# Side-chain changes in a nanobody designed against the sugar phosphatase YidA

The starting design is a 125-residue nanobody that sits on a mostly helical surface of YidA, a sugar phosphatase from Enterobacterales. All structures and effects on binding described here are computational predictions, not measurements.

Target sequence: MRWCRKAADGSTVAQTALSYDDYRFLEKLSREVGSHFHALDRNTLYTANRDISYYTVHESYVATIPLVFCEAENMDPATQFLKVMMIDEPAILDKAIARIPAEVKEKYTVLKSGAVLPRNPR

Starting design: QVQLQESGGGLVQAGGSLRLSCAASGRTYSIFRVGWFRQAPGKEREFVAAILLHLRRTKYVDSVKGRFTISRDNSKNTVYLEMNSLKPEDTAVYYCGASTSPLSSELREDEVDYWGQGTQVTVSS

The two are predicted to dock like this:
């Protein structure tokens, strides 16, 4: 599930990468609502989860990009994220999304990733 | 690991204004909510205002709504309390509190992870 920012009219702004501050906020929020979390820039997939999700490993494999463990506090503030994601089992994601506070839902939403899994993973 | 330093307290005449500042240092990137609490002599410390830093979402106790404004600078390292139309009832020691949890703009005292030392505000009639 990809994090996206909302415009003032409630529409989803999917074209713009989330900022470093968005990343830090959403990473901490993911821990409190109970979901695995990863983010990627142009070259690298990052996670701060020490219990690495199968879905994170799978994303690294199919996208053919390095997976790097990086504590959120150690992330380079200049990083330009292409995607910032909650990733987990469908039932876990449903529960996590239900726990997202109303104040957060005014600014952000989560969307199902597009072609999340190719038919033949690489 | 986070230190908070309040400033801007003092003596002011009723109807006057003050601006309190709370400057954070250390591991400030771990702070997601900041609030102001106050304690008058012989009373329990009470919530005044809080801000969810990233979203700038705010909460106020009813007695200060329309008179007090909480805000933050662009760096999120300094939080302000603008206090207008001050009343003698606002006399207290004002404390800054910070939380590592981003879950809402509300901030309970038991959610505060770091406290400042306090700054005295005295409103004379």
């Amino acid at each position: 599930m990809r994090w996206c920012r909302k415009a003032a009219d409630g529409s989803t702004v999917a074209q713009t990468a989330l900022s470093y501050d968005d990343y830090r906020f959403l990473e901490k929020l993911s821990r409190e609502v109970g979901s695995h979390f990863h983010a990627l820039d142009r070259n690298t997939l990052y996670t701060a989860n020490r219990d690495i999700s199968y879905y994170t490993v799978h994303e690294s494999y199919v996208a053919t990009i390095p997976l790097v463990f990086c504590e959120a506090e150690n992330m380079d503030p200049a990083t330009q994220f292409l995607k910032v994601m909650m990733i987990d089992e469908p039932a876990i994601l449903d529960k996590a999304i239900a726990r997202i506070p109303a104040e957060v839902k005014e600014k952000y939403t989560v969307l199902k990733s597009g072609a999340v899994l190719p038919r033949n993973p690489r | 690991q986070v230190q908070l330093q309040e400033s801007g307290g003092g003596l002011v005449q009723a109807g006057g204004s003050l601006r309190l500042s709370c400057a954070a240092s250390g591991r400030t990137y771990s702070i997601f909510r900041v609030g102001w609490f106050r304690q008058a002599p012989g009373k329990e410390r009470e919530f005044v205002a809080a801000i969810l830093l990233h979203l700038r979402r705010t909460k106020y106790v009813d007695s200060v709504k329309g008179r007090f404004t909480i805000s933050r600078d662009n760096s999120k390292n300094t939080v302000y309390l603008e206090m207008n139309s001050l009343k003698p009832e606002d006399t207290a020691v004002y404390y800054c509190g910070a939380s590592t949890s981003p879950l809402s703009s509300e901030l309970r005292e038991d959610e505060v992870d770091y406290w400042g030392q306090g700054t005295q505000v005295t409103v004379s009639s």

Numbering is sequential along each chain and follows no antibody scheme. Target Phe25 is surrounded by binder residues from all three binding loops: Phe32 in CDR1, Leu52, His54 and Leu55 in CDR2, and Pro102 in CDR3. Nearby, binder Ser101 and Ser105 hydrogen-bond to target Glu32 and Glu103, respectively. Salt bridges join binder Arg27, Arg57 and framework Lys76 to target Glu73, Glu106 and Asp21, in that order.

## 1. Tyr29 to Lys and Leu103 to Lys

Changing Tyr29 to Lys and Leu103 to Lys makes the binder inferior to the starting design in predicted binding. Originally, Tyr29 in CDR1 rests against target Arg24 and Glu73, with a backbone hydrogen bond to Arg24, while Leu103 in CDR3 lies against target Glu32 and Pro101. The variant cannot be placed reliably, so its contacts are unknown. Repulsion between Lys29 and target Arg24 is plausible, but neither change is isolated, and neither is kept.

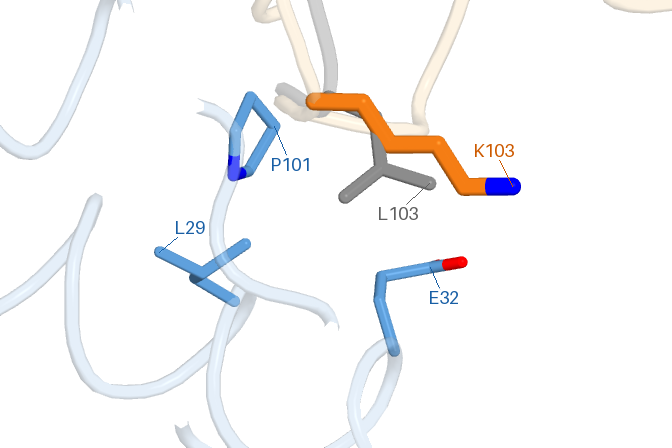
Binder Leu103 to Lys near target Leu29, Glu32 and Pro101, with the old side chain gray, the new one orange and target residues blue. Throughout, dashed lines are the polar contacts of just the one model drawn; the text goes by what most predictions agree on, which may be fewer bonds.

## 2. Ser101 to Tyr

Ser101 to Tyr is expected to leave the nanobody binding far less tightly than the starting design. This CDR3 serine hydrogen-bonds to target Glu32, and with tyrosine no dependable binding geometry emerges. The ring may be too bulky to put its hydroxyl where the serine's fits. Serine stays.

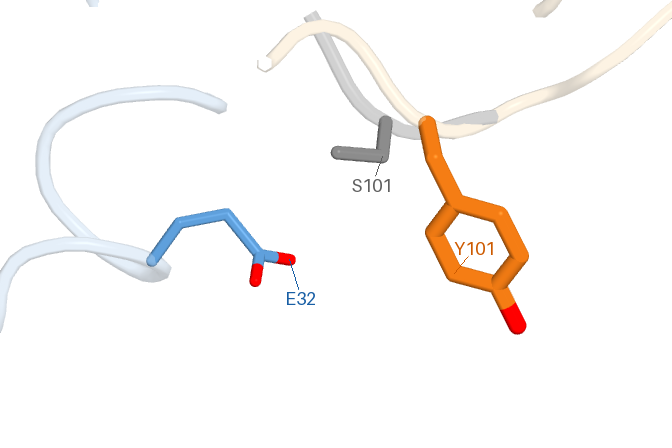
Binder Ser101 to Tyr beside target Glu32.

## 3. Arg57 to Thr

In this binder, Arg57 to Thr boosts predicted binding. The CDR2 position trades a salt bridge with target Glu106 for a hydrogen bond to target Glu103, and binder Phe32 loses contact with target Arg24. Exposed salt bridges often contribute little, and a short side chain may cost less to hold in place than a flexible arginine. This variant becomes the working design.

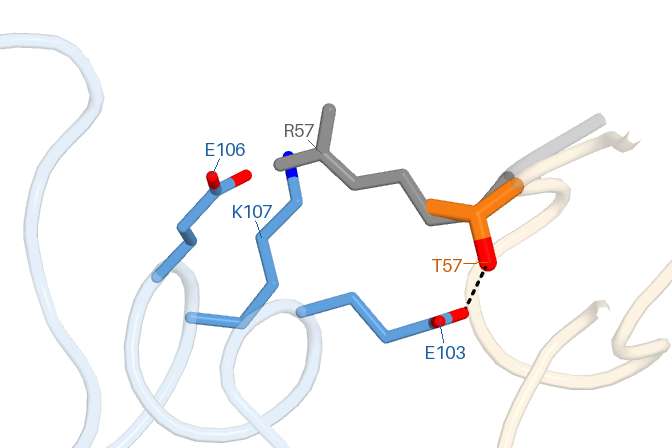
Binder Arg57 to Thr with target Glu103, Glu106 and Lys107.

## 4. Leu52 to Phe

The Leu52 to Phe variant shows a large loss of predicted affinity. In the working design, this CDR2 leucine touches target Phe25 and Glu103, whereas phenylalanine touches only Phe25. Binder Leu55 shifts from target Phe25 to Glu103, and the hydrogen bonds from binder Thr57 to target Glu103 and binder Ser101 to target Glu32 disappear. The larger ring appears to crowd the interface, and the change is dropped.

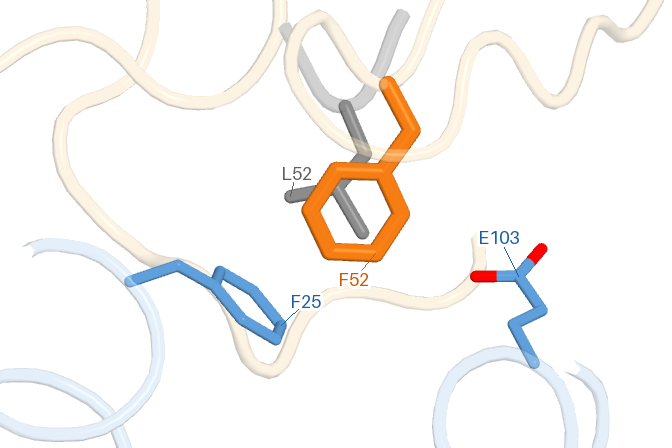
Binder Leu52 to Phe with target Phe25 and Glu103.

## 5. Thr100 to Leu

Against the target, the Thr100 to Leu variant is predicted to perform about on par with the working design. Either side chain at this CDR3 position only grazes target Lys28, which may explain the tolerance. Elsewhere, binder Phe32 regains target Arg24, while binder Leu103 loses target Pro101. Threonine is retained.

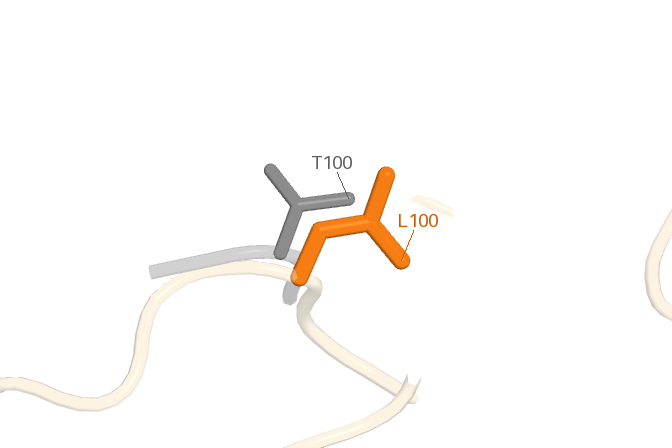
Binder Thr100 to Leu, with no target residue near enough to be drawn.

## 6. Leu55 to Ala and Thr100 to Arg

With Leu55 to Ala and Thr100 to Arg, computed affinity goes down sharply. Beforehand, Leu55 in CDR2 nestles against target Phe25, Val104 and Lys107, and Thr100 scarcely reaches target Lys28. The new complex is too uncertain to read. Alanine may leave a hydrophobic gap and arginine may repel Lys28, but these effects cannot be separated. Both changes are discarded.

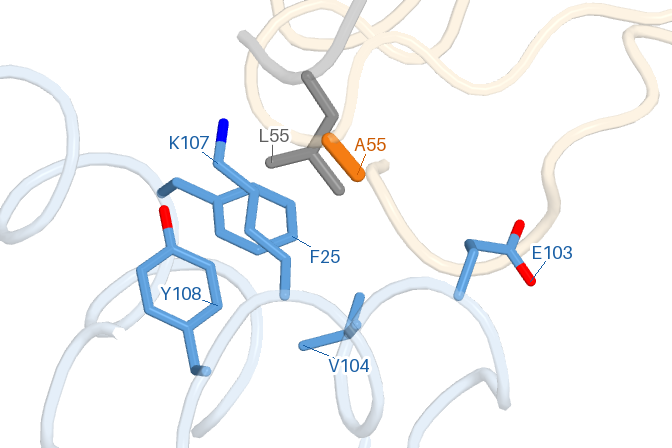
Binder Leu55 to Ala among target Phe25, Glu103, Val104, Lys107 and Tyr108.

## 7. Thr100 to Asp

Thr100 to Asp makes the binder inferior to the working design in modelled binding. Like threonine, aspartate makes only glancing contact with target Lys28, and no salt bridge forms. The contacts do not explain the loss, and the change is not kept.

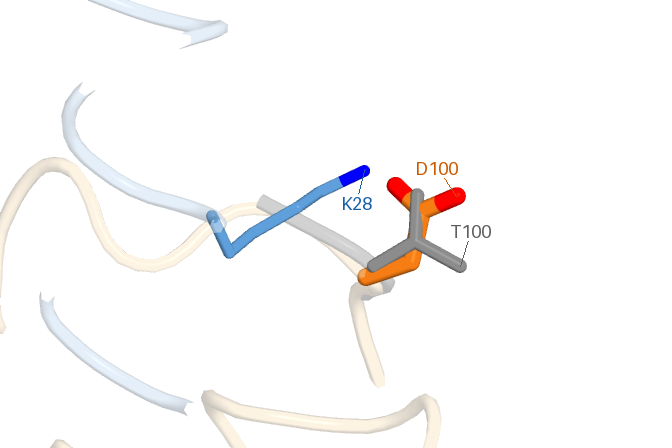
Binder Thr100 to Asp near target Lys28.

## 8. Thr57 to Asp

Thr57 to Asp is predicted to leave the nanobody binding less tightly. Threonine's hydrogen bond to target Glu103 gives way to an aspartate that presses against that residue and also lies near target Glu106. Repulsion among the negative charges is the likely cause. Thr57 remains.

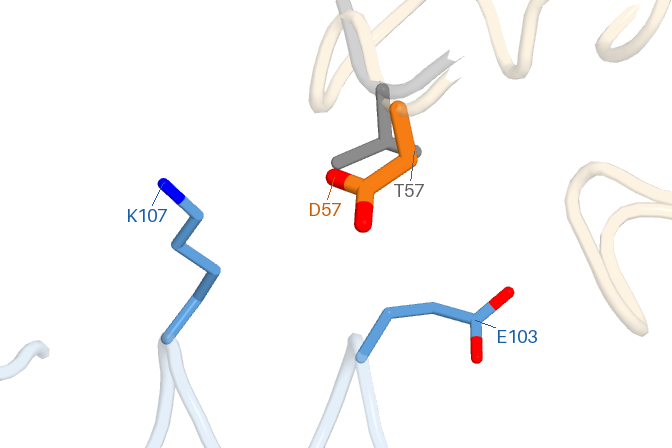
Binder Thr57 to Asp with target Glu103 and Lys107.

## 9. Thr100 to Asp and Ser104 to Tyr

Together, Thr100 to Asp and Ser104 to Tyr, both in CDR3, reduce predicted binding. This time Asp100 reaches target Lys28 and forms a salt bridge, and binder Phe32 regains target Arg24. Binder position 104 stays peripheral, brushing target Glu103 as serine and target Pro101 as tyrosine. The added contacts do not account for the decline, although it agrees with the result for Asp100 alone. Neither change is adopted.

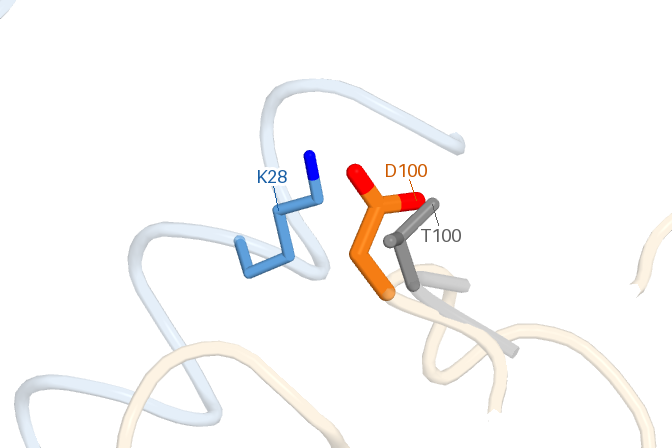
Binder Thr100 to Asp beside target Lys28.

## 10. Tyr29 to Asp and Leu103 to Met

The variant with Tyr29 to Asp and Leu103 to Met is predicted to perform better than the working design. Asp29 gives up tyrosine's contact with target Glu73, but keeps the packing and backbone hydrogen bond with target Arg24 and adds a salt bridge to it. Met103 preserves leucine's contacts with target Glu32 and Pro101 and extends to Val33. Binder Phe32 also returns to target Arg24.

Charge pairing, methionine's longer reach, or both could be responsible. The two changes enter the working design together.

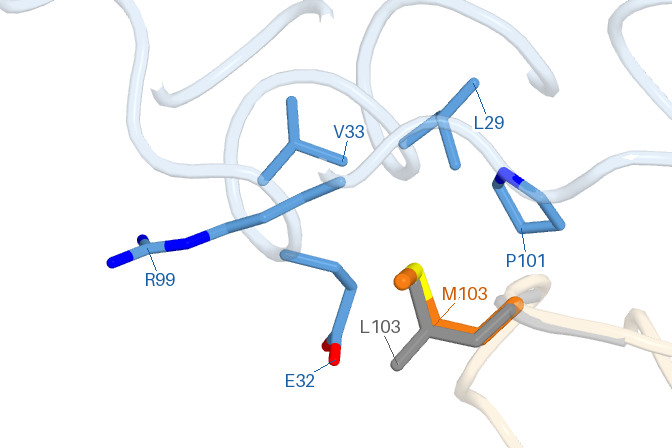
Binder Leu103 to Met among target Leu29, Glu32, Val33, Arg99 and Pro101.

## 11. Leu52 to Val

With Leu52 to Val, predicted affinity goes up. Valine keeps the contact with target Phe25 and releases target Glu103. In CDR3, Ser104 settles against target Pro101, while Met103 loses target Val33. Given the large loss with phenylalanine here, a smaller hydrophobic residue seems to let the surrounding loops seat better. Val52 is carried forward.

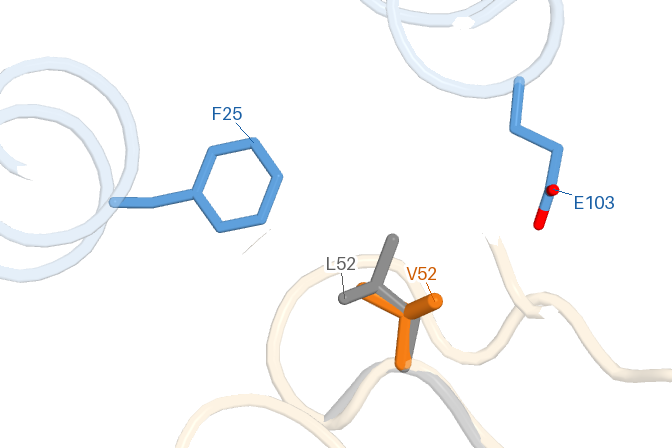
Binder Leu52 to Val with target Phe25 and Glu103.

## 12. Asp29 to Ala and Leu55 to Ile

Asp29 to Ala and Leu55 to Ile make the binder far inferior to the working design in predicted binding. Ala29 retains the backbone hydrogen bond to target Arg24 but cannot form the salt bridge. Ile55 still meets target Phe25, Val104 and Lys107, exchanging Glu103 for Tyr108. Its neighbor His54 loses its packing against target Asp22 and its hydrogen bonds to Asp22 and Tyr108, although binder Met103 regains target Val33.

The missing charge and a disturbance of His54 by the beta-branched isoleucine are both plausible causes. Neither change is kept.

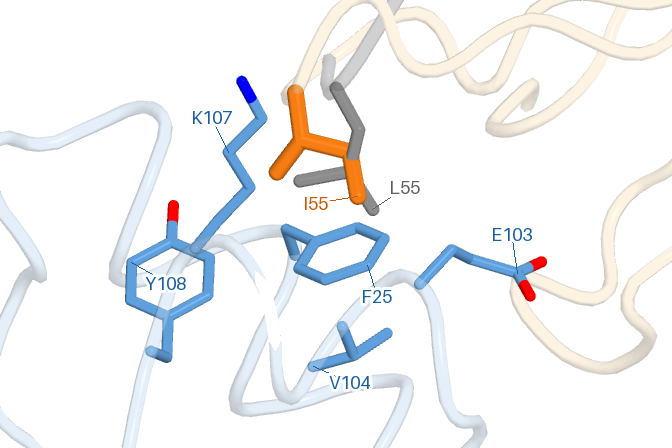
Binder Leu55 to Ile among target Phe25, Glu103, Val104, Lys107 and Tyr108.

## 13. Thr57 to Arg

Thr57 to Arg, a return to the starting residue, is expected to leave the nanobody binding far less tightly. Arginine lies against target Glu103 without threonine's hydrogen bond, and its original salt bridge to target Glu106 does not return. Binder Val52 loses target Phe25, binder Ser104 loses target Pro101, and binder Ser105 loses its backbone hydrogen bond to target Glu103.

A new hydrogen bond from binder Asp29 to target Tyr20 and contact between binder Met103 and target Val33 evidently do not compensate. The long side chain seems to unsettle both CDR2 and CDR3, and threonine stays.

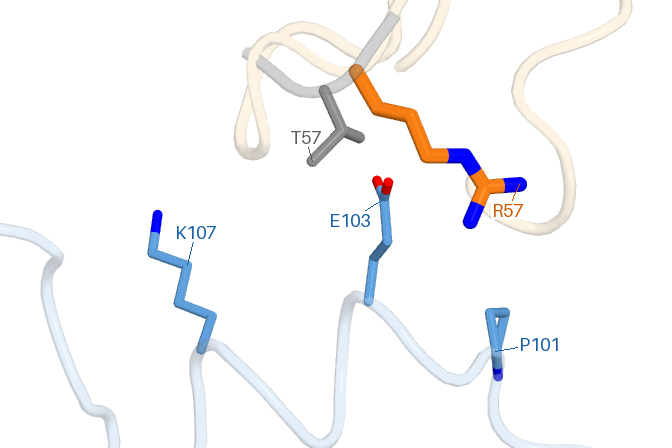
Binder Thr57 to Arg with target Pro101, Glu103 and Lys107.

## 14. Ser101 to Phe

In this binder, Ser101 to Phe greatly reduces computed binding. The ring leans on target Glu32 but cannot replace serine's hydrogen bond, and binder Asp29 loses its backbone hydrogen bond to target Arg24. Because tyrosine also fares badly despite having a hydroxyl, bulk probably matters as well as polarity. Serine is retained.

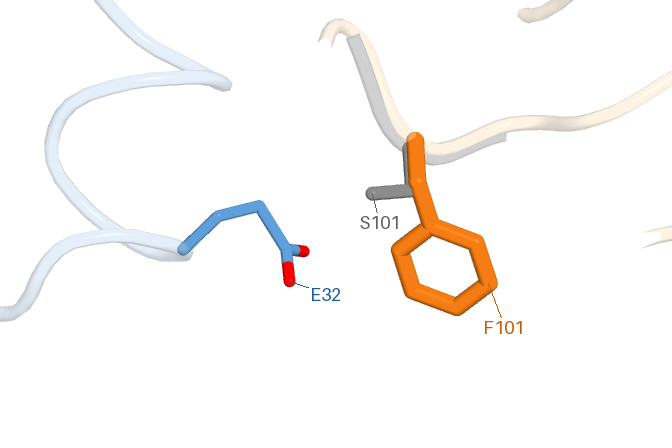
Binder Ser101 to Phe beside target Glu32.

## 15. His54 to Gly

The His54 to Gly variant shows a large loss of predicted affinity. This CDR2 histidine fits against target Asp21, Asp22 and Phe25 and hydrogen-bonds to target Asp22 and Tyr108. Glycine leaves only a faint contact with Phe25. The loss probably reflects removal of a ring that supplies both packing and polar bonds, and His54 remains.

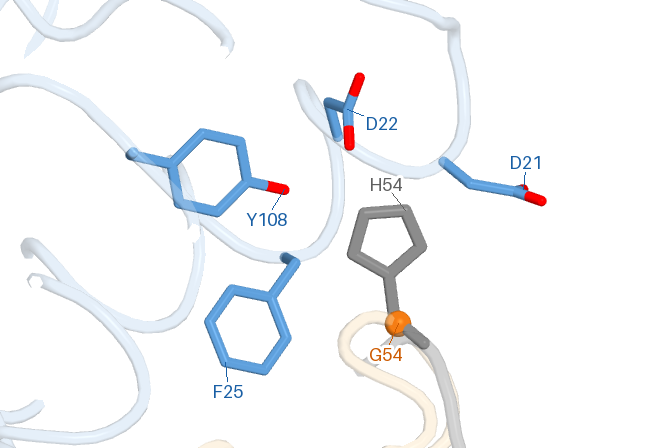
Binder His54 to Gly with target Asp21, Asp22, Phe25 and Tyr108.

## The final design

The best design overall is variant 11, which carries Tyr29 to Asp, Leu52 to Val, Arg57 to Thr and Leu103 to Met. Its predicted binding is far better than that of the starting design, and its interface is modelled with confidence.

Final sequence: QVQLQESGGGLVQAGGSLRLSCAASGRTDSIFRVGWFRQAPGKEREFVAAIVLHLRTTKYVDSVKGRFTISRDNSKNTVYLEMNSLKPEDTAVYYCGASTSPMSSELREDEVDYWGQGTQVTVSS

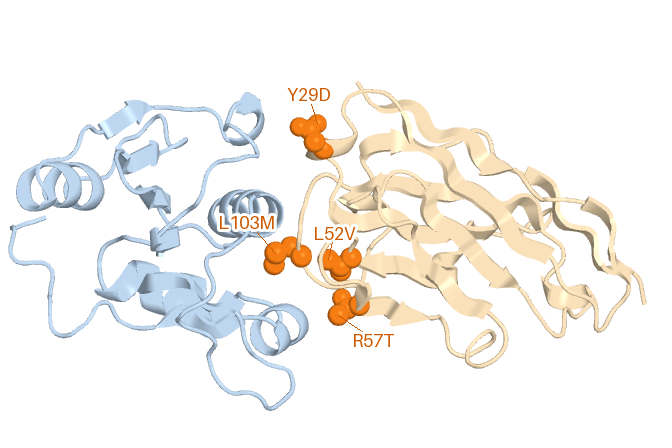
The final complex, with the target pale blue, the binder pale orange and side chains that differ from the start as orange spheres.

## What this target wants from a binder

The predictions favor a closely fitted cluster around target Phe25, formed by binder Phe32, Val52, His54, Leu55 and Pro102. Position 52 does best with a small hydrophobic residue, and position 54 benefits from histidine's packing and hydrogen bonds. Leucine is the safer choice at 55, although its replacements appear only alongside other changes.

Around this cluster, the predictions favor short hydroxyl side chains facing the target's glutamates: binder Thr57 at Glu103 and binder Ser101 at Glu32. An acidic residue at binder position 29, facing target Arg24, and methionine at binder position 103 are supported as a pair.

The choices to avoid, on these predictions, are aromatic bulk at binder positions 52 and 101, glycine at 54, arginine or aspartate at 57, and aspartate at 100, where leucine is tolerated. A modelled salt bridge is not enough to recommend a change, since one design improves while losing one and another declines while gaining one.